A nanobody against a DUF721 domain

The starting design is a nanobody set against a largely helical face of a DUF721 domain-containing protein from a Bacteroidota bacterium. Structures and outcomes here are all computed; no binding has been measured.

Target sequence: MKKGNQKTLGDAIEEYLKAFRLDGKLAETRAISSWEKLMGPAISKHTKSIYIKNKTLYISFDSAVLRKELSFAKDKIKSMLNKEAGIEVITEVFLS

Starting nanobody: EVQLVESGGGLVQAGGSLRLSCVASGITQISDYMAWYRQPPGNERDWVATILPSLTRYADSVKGRFTVSRDNAKNTLYLQMNSLEPEDTATYYCWDILGQIWGQGTLVTVSS

Here is the predicted structure of the unmutated complex.
């Protein structure tokens, strides 16, 4: 009887998880959209794709030499993008 | 603490040349990942050039006239500016890409 229009504990937990997931996705988008500003037009022009999945940042480049050079900067890239996101959205960086 | 200091700006007539320098302090070596930007009076900063070990790129407006280079022995980044035009009048900044550090700027004024 009391369950008709009232939220259950399970409903409240799901609403919280949905809001938390949406906030995380927005933070990921802020980080990704900042790429050109943070690295400049030259590096962003050579960036084929950039996305986050399961807290791993995936970046592909159209230059193997640039990929090799930036492989020494993975920790700095991670720190810069997490700062832009406002929360930790990246724990690992994979360059291809 | 890393600081970047530009120098070499000044007044030059159109068609002339200037070489700007950017010196890093507080580290043993200037970063391999550097750029030049400029800010015309009353406008936003515009990208000029980027230099990495594997990549050198220029904005279309300066291509063929400006050359970025470095001298690691002197811990210095250079911007050679030739065939200067009044539209090149700006404060020029060097920028450490990975450090996210701007220099203090050097003013270049190109007169007609």
């Amino acid at each position: 009887m009391k369950k008709g229009n009232q939220k259950t504990l399970g409903d409240a937990i799901e609403e919280y998880l949905k809001a938390f997931r949406l906030d995380g996705k927005l933070a990921e988008t802020r980080a990704i959209s900042s790429w050109e500003k943070l690295m400049g037009p030259a590096i962003s022009k050579h960036t084929k794709s950039i996305y986050i999945k399961n807290k791993t940042l995936y970046i592909s480049f159209d230059s193997a030499v640039l990929r090799k050079e930036l492989s020494f900067a993975k920790d700095k890239i991670k720190s810069m993008l997490n700062k832009e996101a406002g929360i930790e959205v990246i724990t690992e960086v994979f360059l291809s | 603490e890393v600081q970047l200091v530009e120098s070499g700006g000044g007044l030059v007539q159109a068609g002339g040349s200037l070489r700007l320098s950017c010196v890093a302090s507080g580290i043993t070596q200037i970063s391999d990942y550097m750029a030049w930007y400029r800010q015309p009076p009353g406008n936003e900063r515009d990208w000029v050039a980027t230099i990495l070990p594997s990549l050198t790129r220029y904005a279309d407006s300066v291509k063929g006239r400006f050359t970025v280079s470095r001298d690691n022995a002197k811990n210095t980044l250079y911007l050679q500016m030739n065939s200067l035009e009044p539209e090149d009048t700006a404060t020029y900044y060097c920028w450490d890409i990975l450090g996210q550090i701007w220099g203090q700027g050097t003013l270049v004024t190109v007169s007609s």

Numbering runs sequentially along each chain. The binder's CDR1 and CDR2 loops hydrogen-bond to target Glu69, and CDR2 also reaches Ala42, Ile43 and His46. CDR3 lies against target Leu38, Met39, Lys76 and Met80, while framework Trp47 rests on target Pro41. Every candidate changes the binder and is compared with the reference, the best design so far.

1. Problem: Consider serine 54 to histidine, in CDR2. Does it raise, lower or preserve predicted binding? Solution: It preserves it. Histidine keeps serine's backbone and side-chain hydrogen bonds to target Glu69 and adds packing there, without evident benefit. Ser54 stays.

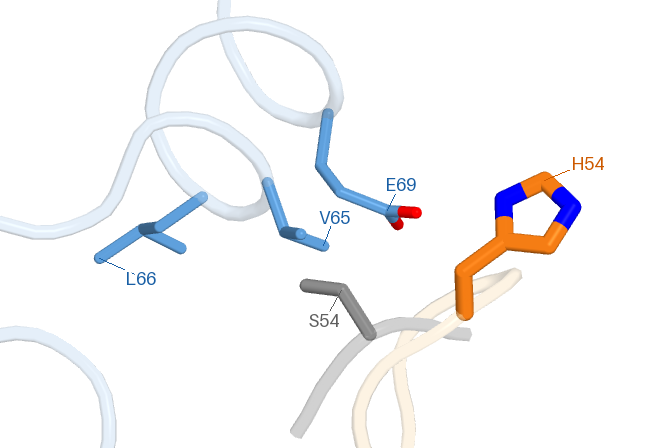
Serine 54 to histidine beside target Val65, Leu66 and Glu69, with the old side chain gray, the new orange and target residues blue. Throughout, dashed lines are the polar contacts of just the one model drawn; the text follows the consensus of the predictions, so the two can differ.

2. Problem: Does leucine 98 to glutamate, in CDR3, impair predicted binding? Solution: Yes, severely. Leucine lies against target Met39 and Lys76, whereas the candidate cannot be placed reliably. A charge probably suits this greasy spot poorly, despite the nearby lysine. Leu98 stays.

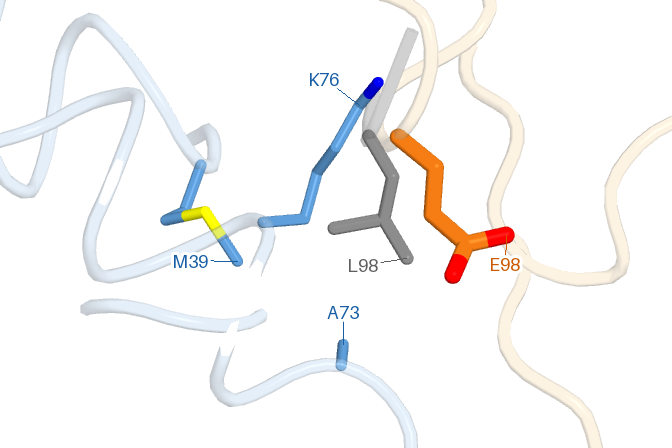
Leucine 98 to glutamate, overlaid on the reference pose, with target Met39, Ala73 and Lys76.

3. Problem: If built, would a candidate changing leucine 98 to lysine beat the reference? Solution: Probably not; it is predicted to fall far short. Again no dependable pose emerges. With both charges disfavored, the likely need beside target Met39 is a nonpolar side chain. The change is dropped.

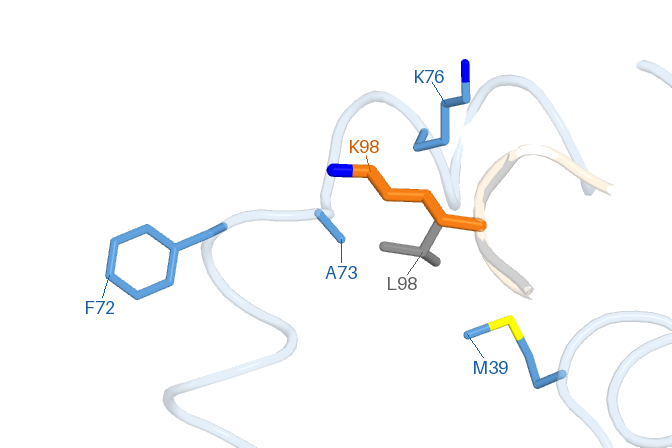
Leucine 98 to lysine, overlaid on the reference pose, with target Met39, Phe72, Ala73 and Lys76.

4. Problem: What do leucine 52 to arginine and arginine 57 to threonine, both in CDR2, do to affinity? Solution: They lower predicted affinity sharply. In the reference, Leu52 touches target Ile43, and Arg57 meets Ala42 and hydrogen-bonds to His46. The candidate's placement is uncertain, and neither change can be blamed alone. Both are dropped.

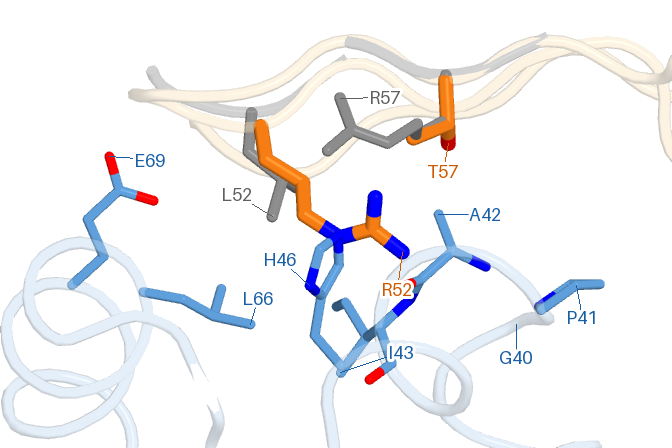
Leucine 52 to arginine and arginine 57 to threonine, overlaid on the reference pose, near target Ala42, Ile43 and His46.

5. Problem: With threonine 50 to asparagine, in CDR2, does the candidate bind more tightly than the reference? Solution: No, far less tightly, by prediction. Threonine sits against target Ala42, while asparagine yields no trustworthy pose. A more polar amide may fit that nonpolar contact badly. Thr50 stays.

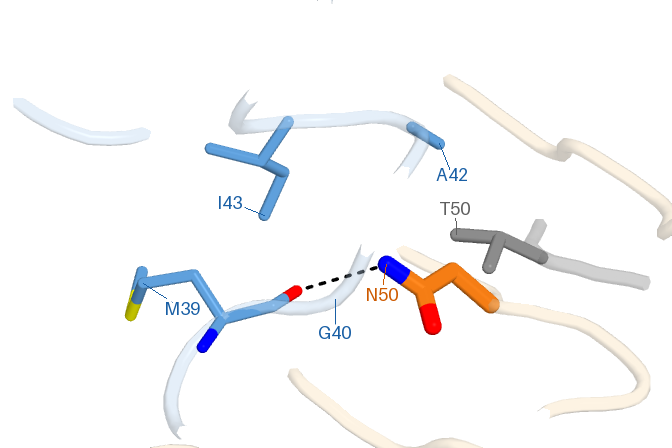
Threonine 50 to asparagine near target Met39, Ala42 and Ile43.

6. Problem: In which direction does tyrosine 33 to arginine, in CDR1, push binding? Solution: Nowhere; predicted binding stays put. Tyrosine hydrogen-bonds to the backbone of target Glu69 and leans on Leu70. Arginine instead forms a salt bridge with Glu69, apparently an even trade. Tyr33 stays.

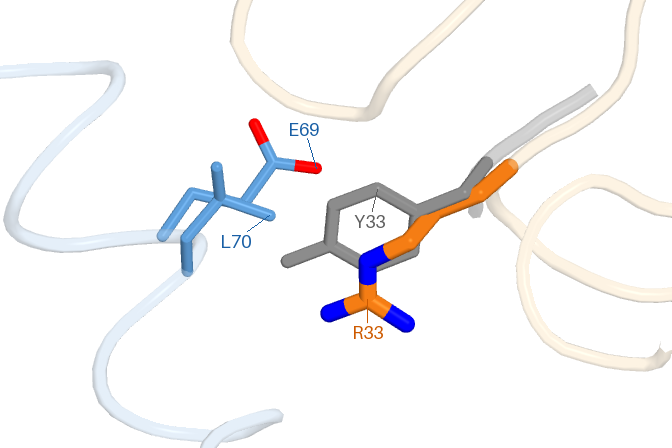
Tyrosine 33 to arginine beside target Glu69 and Leu70.

7. Problem: Consider proline 53 to leucine in CDR2, with glutamine 100 to tyrosine in CDR3. Do they raise, lower or preserve binding? Solution: They lower predicted binding greatly. Pro53 rests on target Glu69, and Gln100 touches Met80 and hydrogen-bonds to the Leu38 backbone. The candidate has no convincing pose, and either change could be responsible. Neither is kept.

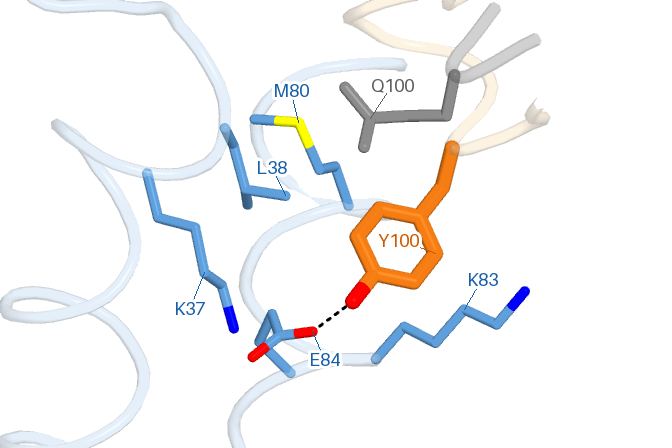
Glutamine 100 to tyrosine near target Leu38, Met80 and Glu84.

8. Problem: Does isoleucine 97 to leucine, in CDR3, impair binding? Solution: Yes, predicted binding is impaired. Both side chains touch target Met39, so the contacts do not explain the loss; their different branching may matter. Ile97 stays.

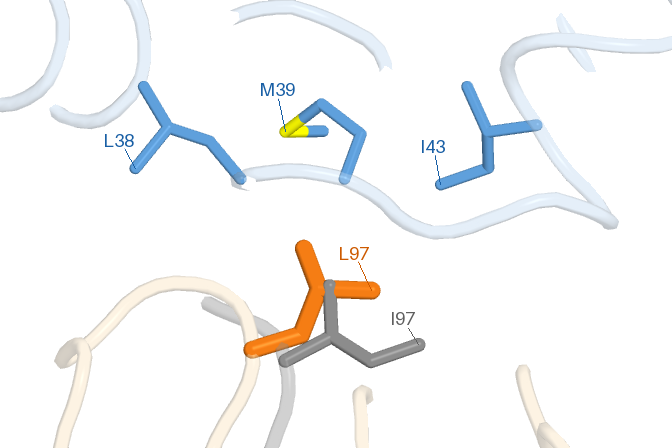
Isoleucine 97 to leucine near target Leu38, Met39 and Ile43.

9. Problem: If built, would a candidate changing leucine 55 to tyrosine, in CDR2, beat the reference? Solution: Most likely yes, the prediction says. Leucine only grazes target His46, whereas tyrosine lies against Ala42, Val65 and Leu66 and hydrogen-bonds to the Ala42 backbone. Binder Tyr33 also gains target Ala73, though some contacts with target Ile43 and Leu38 lapse. The fuller coverage plausibly outweighs those losses. This candidate becomes the reference.

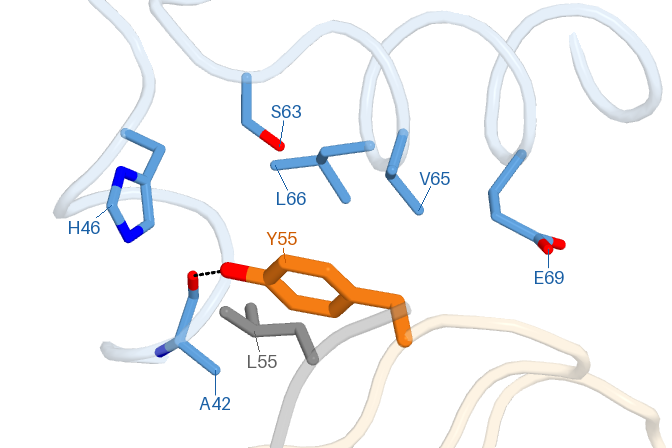
Leucine 55 to tyrosine near target Ala42, His46, Val65 and Leu66.

10. Problem: What do arginine 57 to tyrosine and leucine 98 to phenylalanine do to affinity? Solution: They raise predicted affinity. Arg57 by now touches only target Ala42, and tyrosine adds His46. Phenylalanine keeps leucine's contacts with target Met39 and Lys76 and extends to Ala73, Ile77 and Met80. Binder Tyr55 loses its hydrogen bond, as does the Ser54 side chain. Broader aromatic packing probably helps, but the credit cannot be divided. Both changes enter the reference.

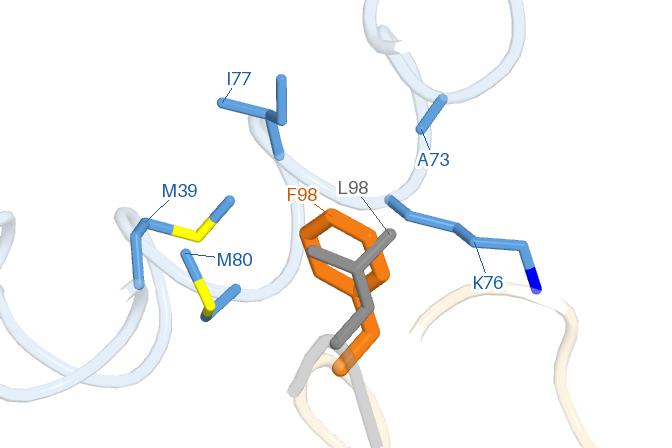
Leucine 98 to phenylalanine among target Met39, Ala73, Lys76, Ile77 and Met80.

11. Problem: With aspartate 32 to alanine, in CDR1, and tyrosine 55 to leucine, does the candidate bind more tightly? Solution: No, just as tightly in the model. Neither residue at binder position 32 makes lasting contact with the target. Leucine keeps tyrosine's present contacts, target Val65 and Glu69, and adds Leu66. The reference stands.

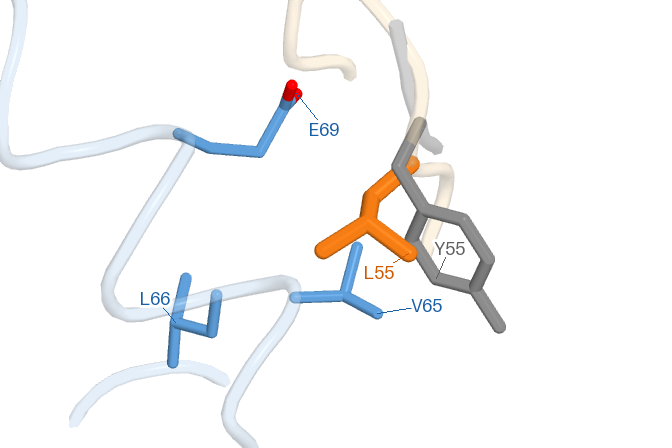
Tyrosine 55 to leucine beside target Val65, Leu66 and Glu69.

12. Problem: In which direction do serine 31 to threonine, in CDR1, and tyrosine 55 to leucine push binding? Solution: Neither way; computed binding is level. Binder position 31 has no stable target contact before or after. Leu55 covers the same patch again, here with a backbone hydrogen bond to target Glu69. Neither change is kept.

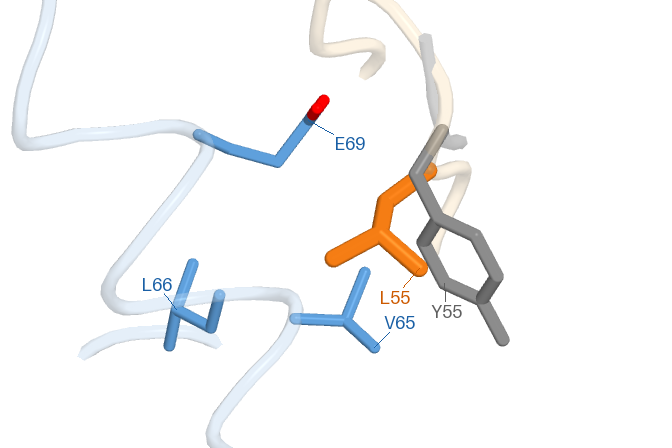
Tyrosine 55 to leucine, with target Val65, Leu66 and Glu69.

13. Problem: Consider tyrosine 57 to asparagine. Does it raise, lower or preserve binding? Solution: It lowers predicted binding. The ring lies across target Ala42 and His46, while asparagine hardly reaches Ala42. Binder Gln100 also loses a hydrogen bond to target Glu84. The shorter side chain seems unable to cover this surface. Tyr57 stays.

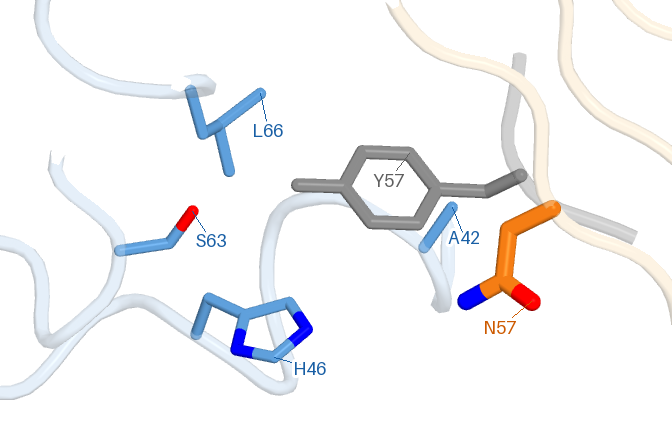
Tyrosine 57 to asparagine near target Ala42 and His46.

14. Problem: Does tyrosine 55 to leucine, on its own, impair binding? Solution: No; predicted binding is left intact. Leucine touches target Val65, Leu66 and Glu69, while binder Leu52 regains target Ile43 and binder Ser54 its side-chain hydrogen bond. Tyrosine's earlier advantage thus seems to depend on context, fading once Tyr57 and Phe98 are present. The reference keeps Tyr55.

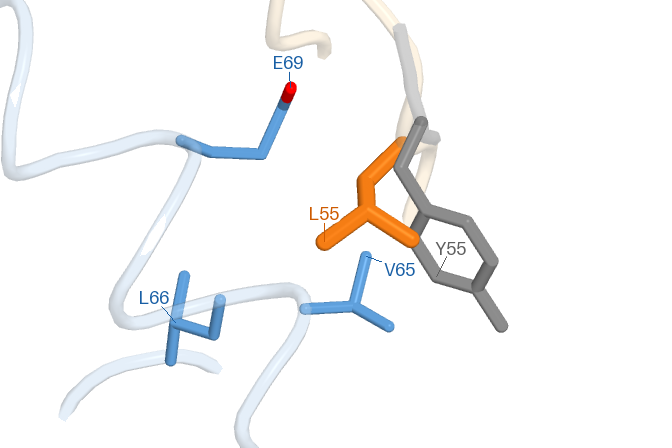
Tyrosine 55 to leucine near target Val65, Leu66 and Glu69.

15. Problem: If built, would a candidate changing tyrosine 33 to aspartate beat the reference? Solution: Probably not; it is expected to fall short. Tyrosine hydrogen-bonds to the target Glu69 backbone and now lies along Glu69, Leu70 and Ala73. Aspartate merely brushes target Lys76. It is short and may be repelled by Glu69, which would fit the earlier tolerance of long, positive arginine. Tyr33 stays.

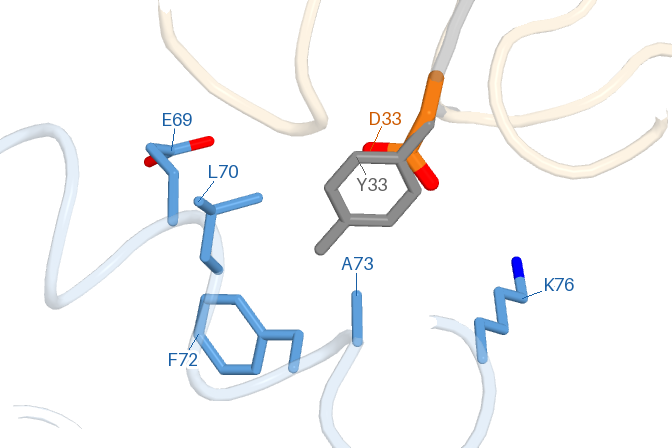
Tyrosine 33 to aspartate near target Glu69, Leu70, Ala73 and Lys76.

16. Problem: What does phenylalanine 98 to tryptophan do to affinity? Solution: Nothing meaningful; predicted affinity holds steady. Both rings meet target Met39, Ala73, Lys76, Ile77 and Met80. Binder Trp95 gains target Leu38 and Met39, and binder Gln100 swaps its hydrogen bond from target Glu84 to the Leu38 backbone. The extra bulk appears tolerated but unrewarded. Phe98 stays.

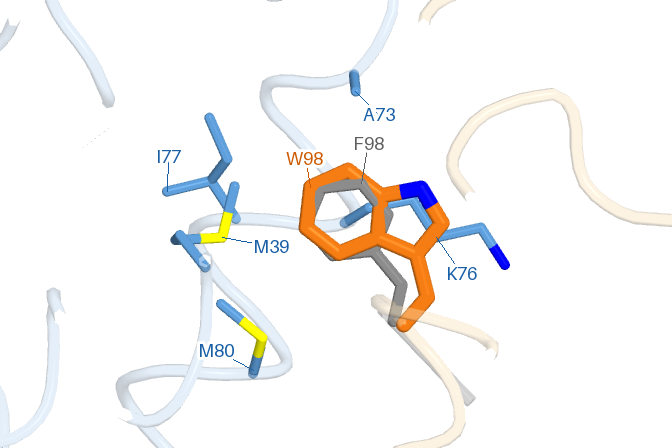
Phenylalanine 98 to tryptophan among target Met39, Ala73, Lys76, Ile77 and Met80.

The best design is candidate 10, carrying leucine 55 to tyrosine, arginine 57 to tyrosine and leucine 98 to phenylalanine. Its interface is modelled with confidence, and it is predicted to bind far better than the start.

Final nanobody: EVQLVESGGGLVQAGGSLRLSCVASGITQISDYMAWYRQPPGNERDWVATILPSYTYYADSVKGRFTVSRDNAKNTLYLQMNSLEPEDTATYYCWDIFGQIWGQGTLVTVSS

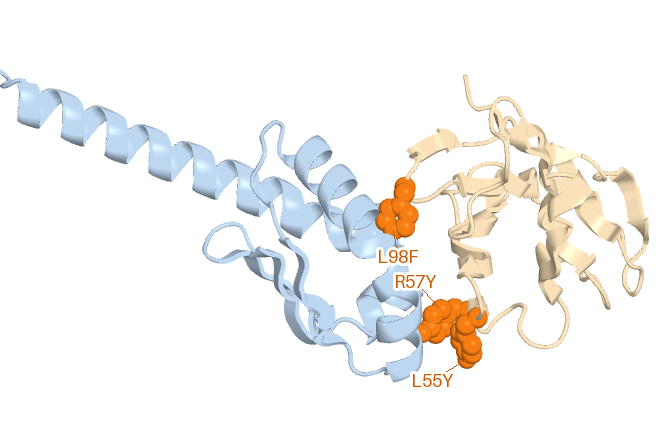
The final complex, with the target pale blue, the binder pale orange and side chains differing from the start as orange spheres.

Against this target, the predictions favor broad nonpolar packing alongside polar contacts to target Glu69. Binder position 98 suits phenylalanine or tryptophan against target Met39, Ala73, Lys76, Ile77 and Met80, with isoleucine beside it at 97. In CDR2, they favor tyrosine at 57 over target Ala42 and His46, tyrosine at 55 near target Val65 (or leucine, once Tyr57 and Phe98 are present), and threonine at 50. Binder position 33 takes tyrosine or arginine to engage target Glu69. They disfavor either charge at binder position 98, aspartate at 33, asparagine at 50 or 57, and leucine at 97.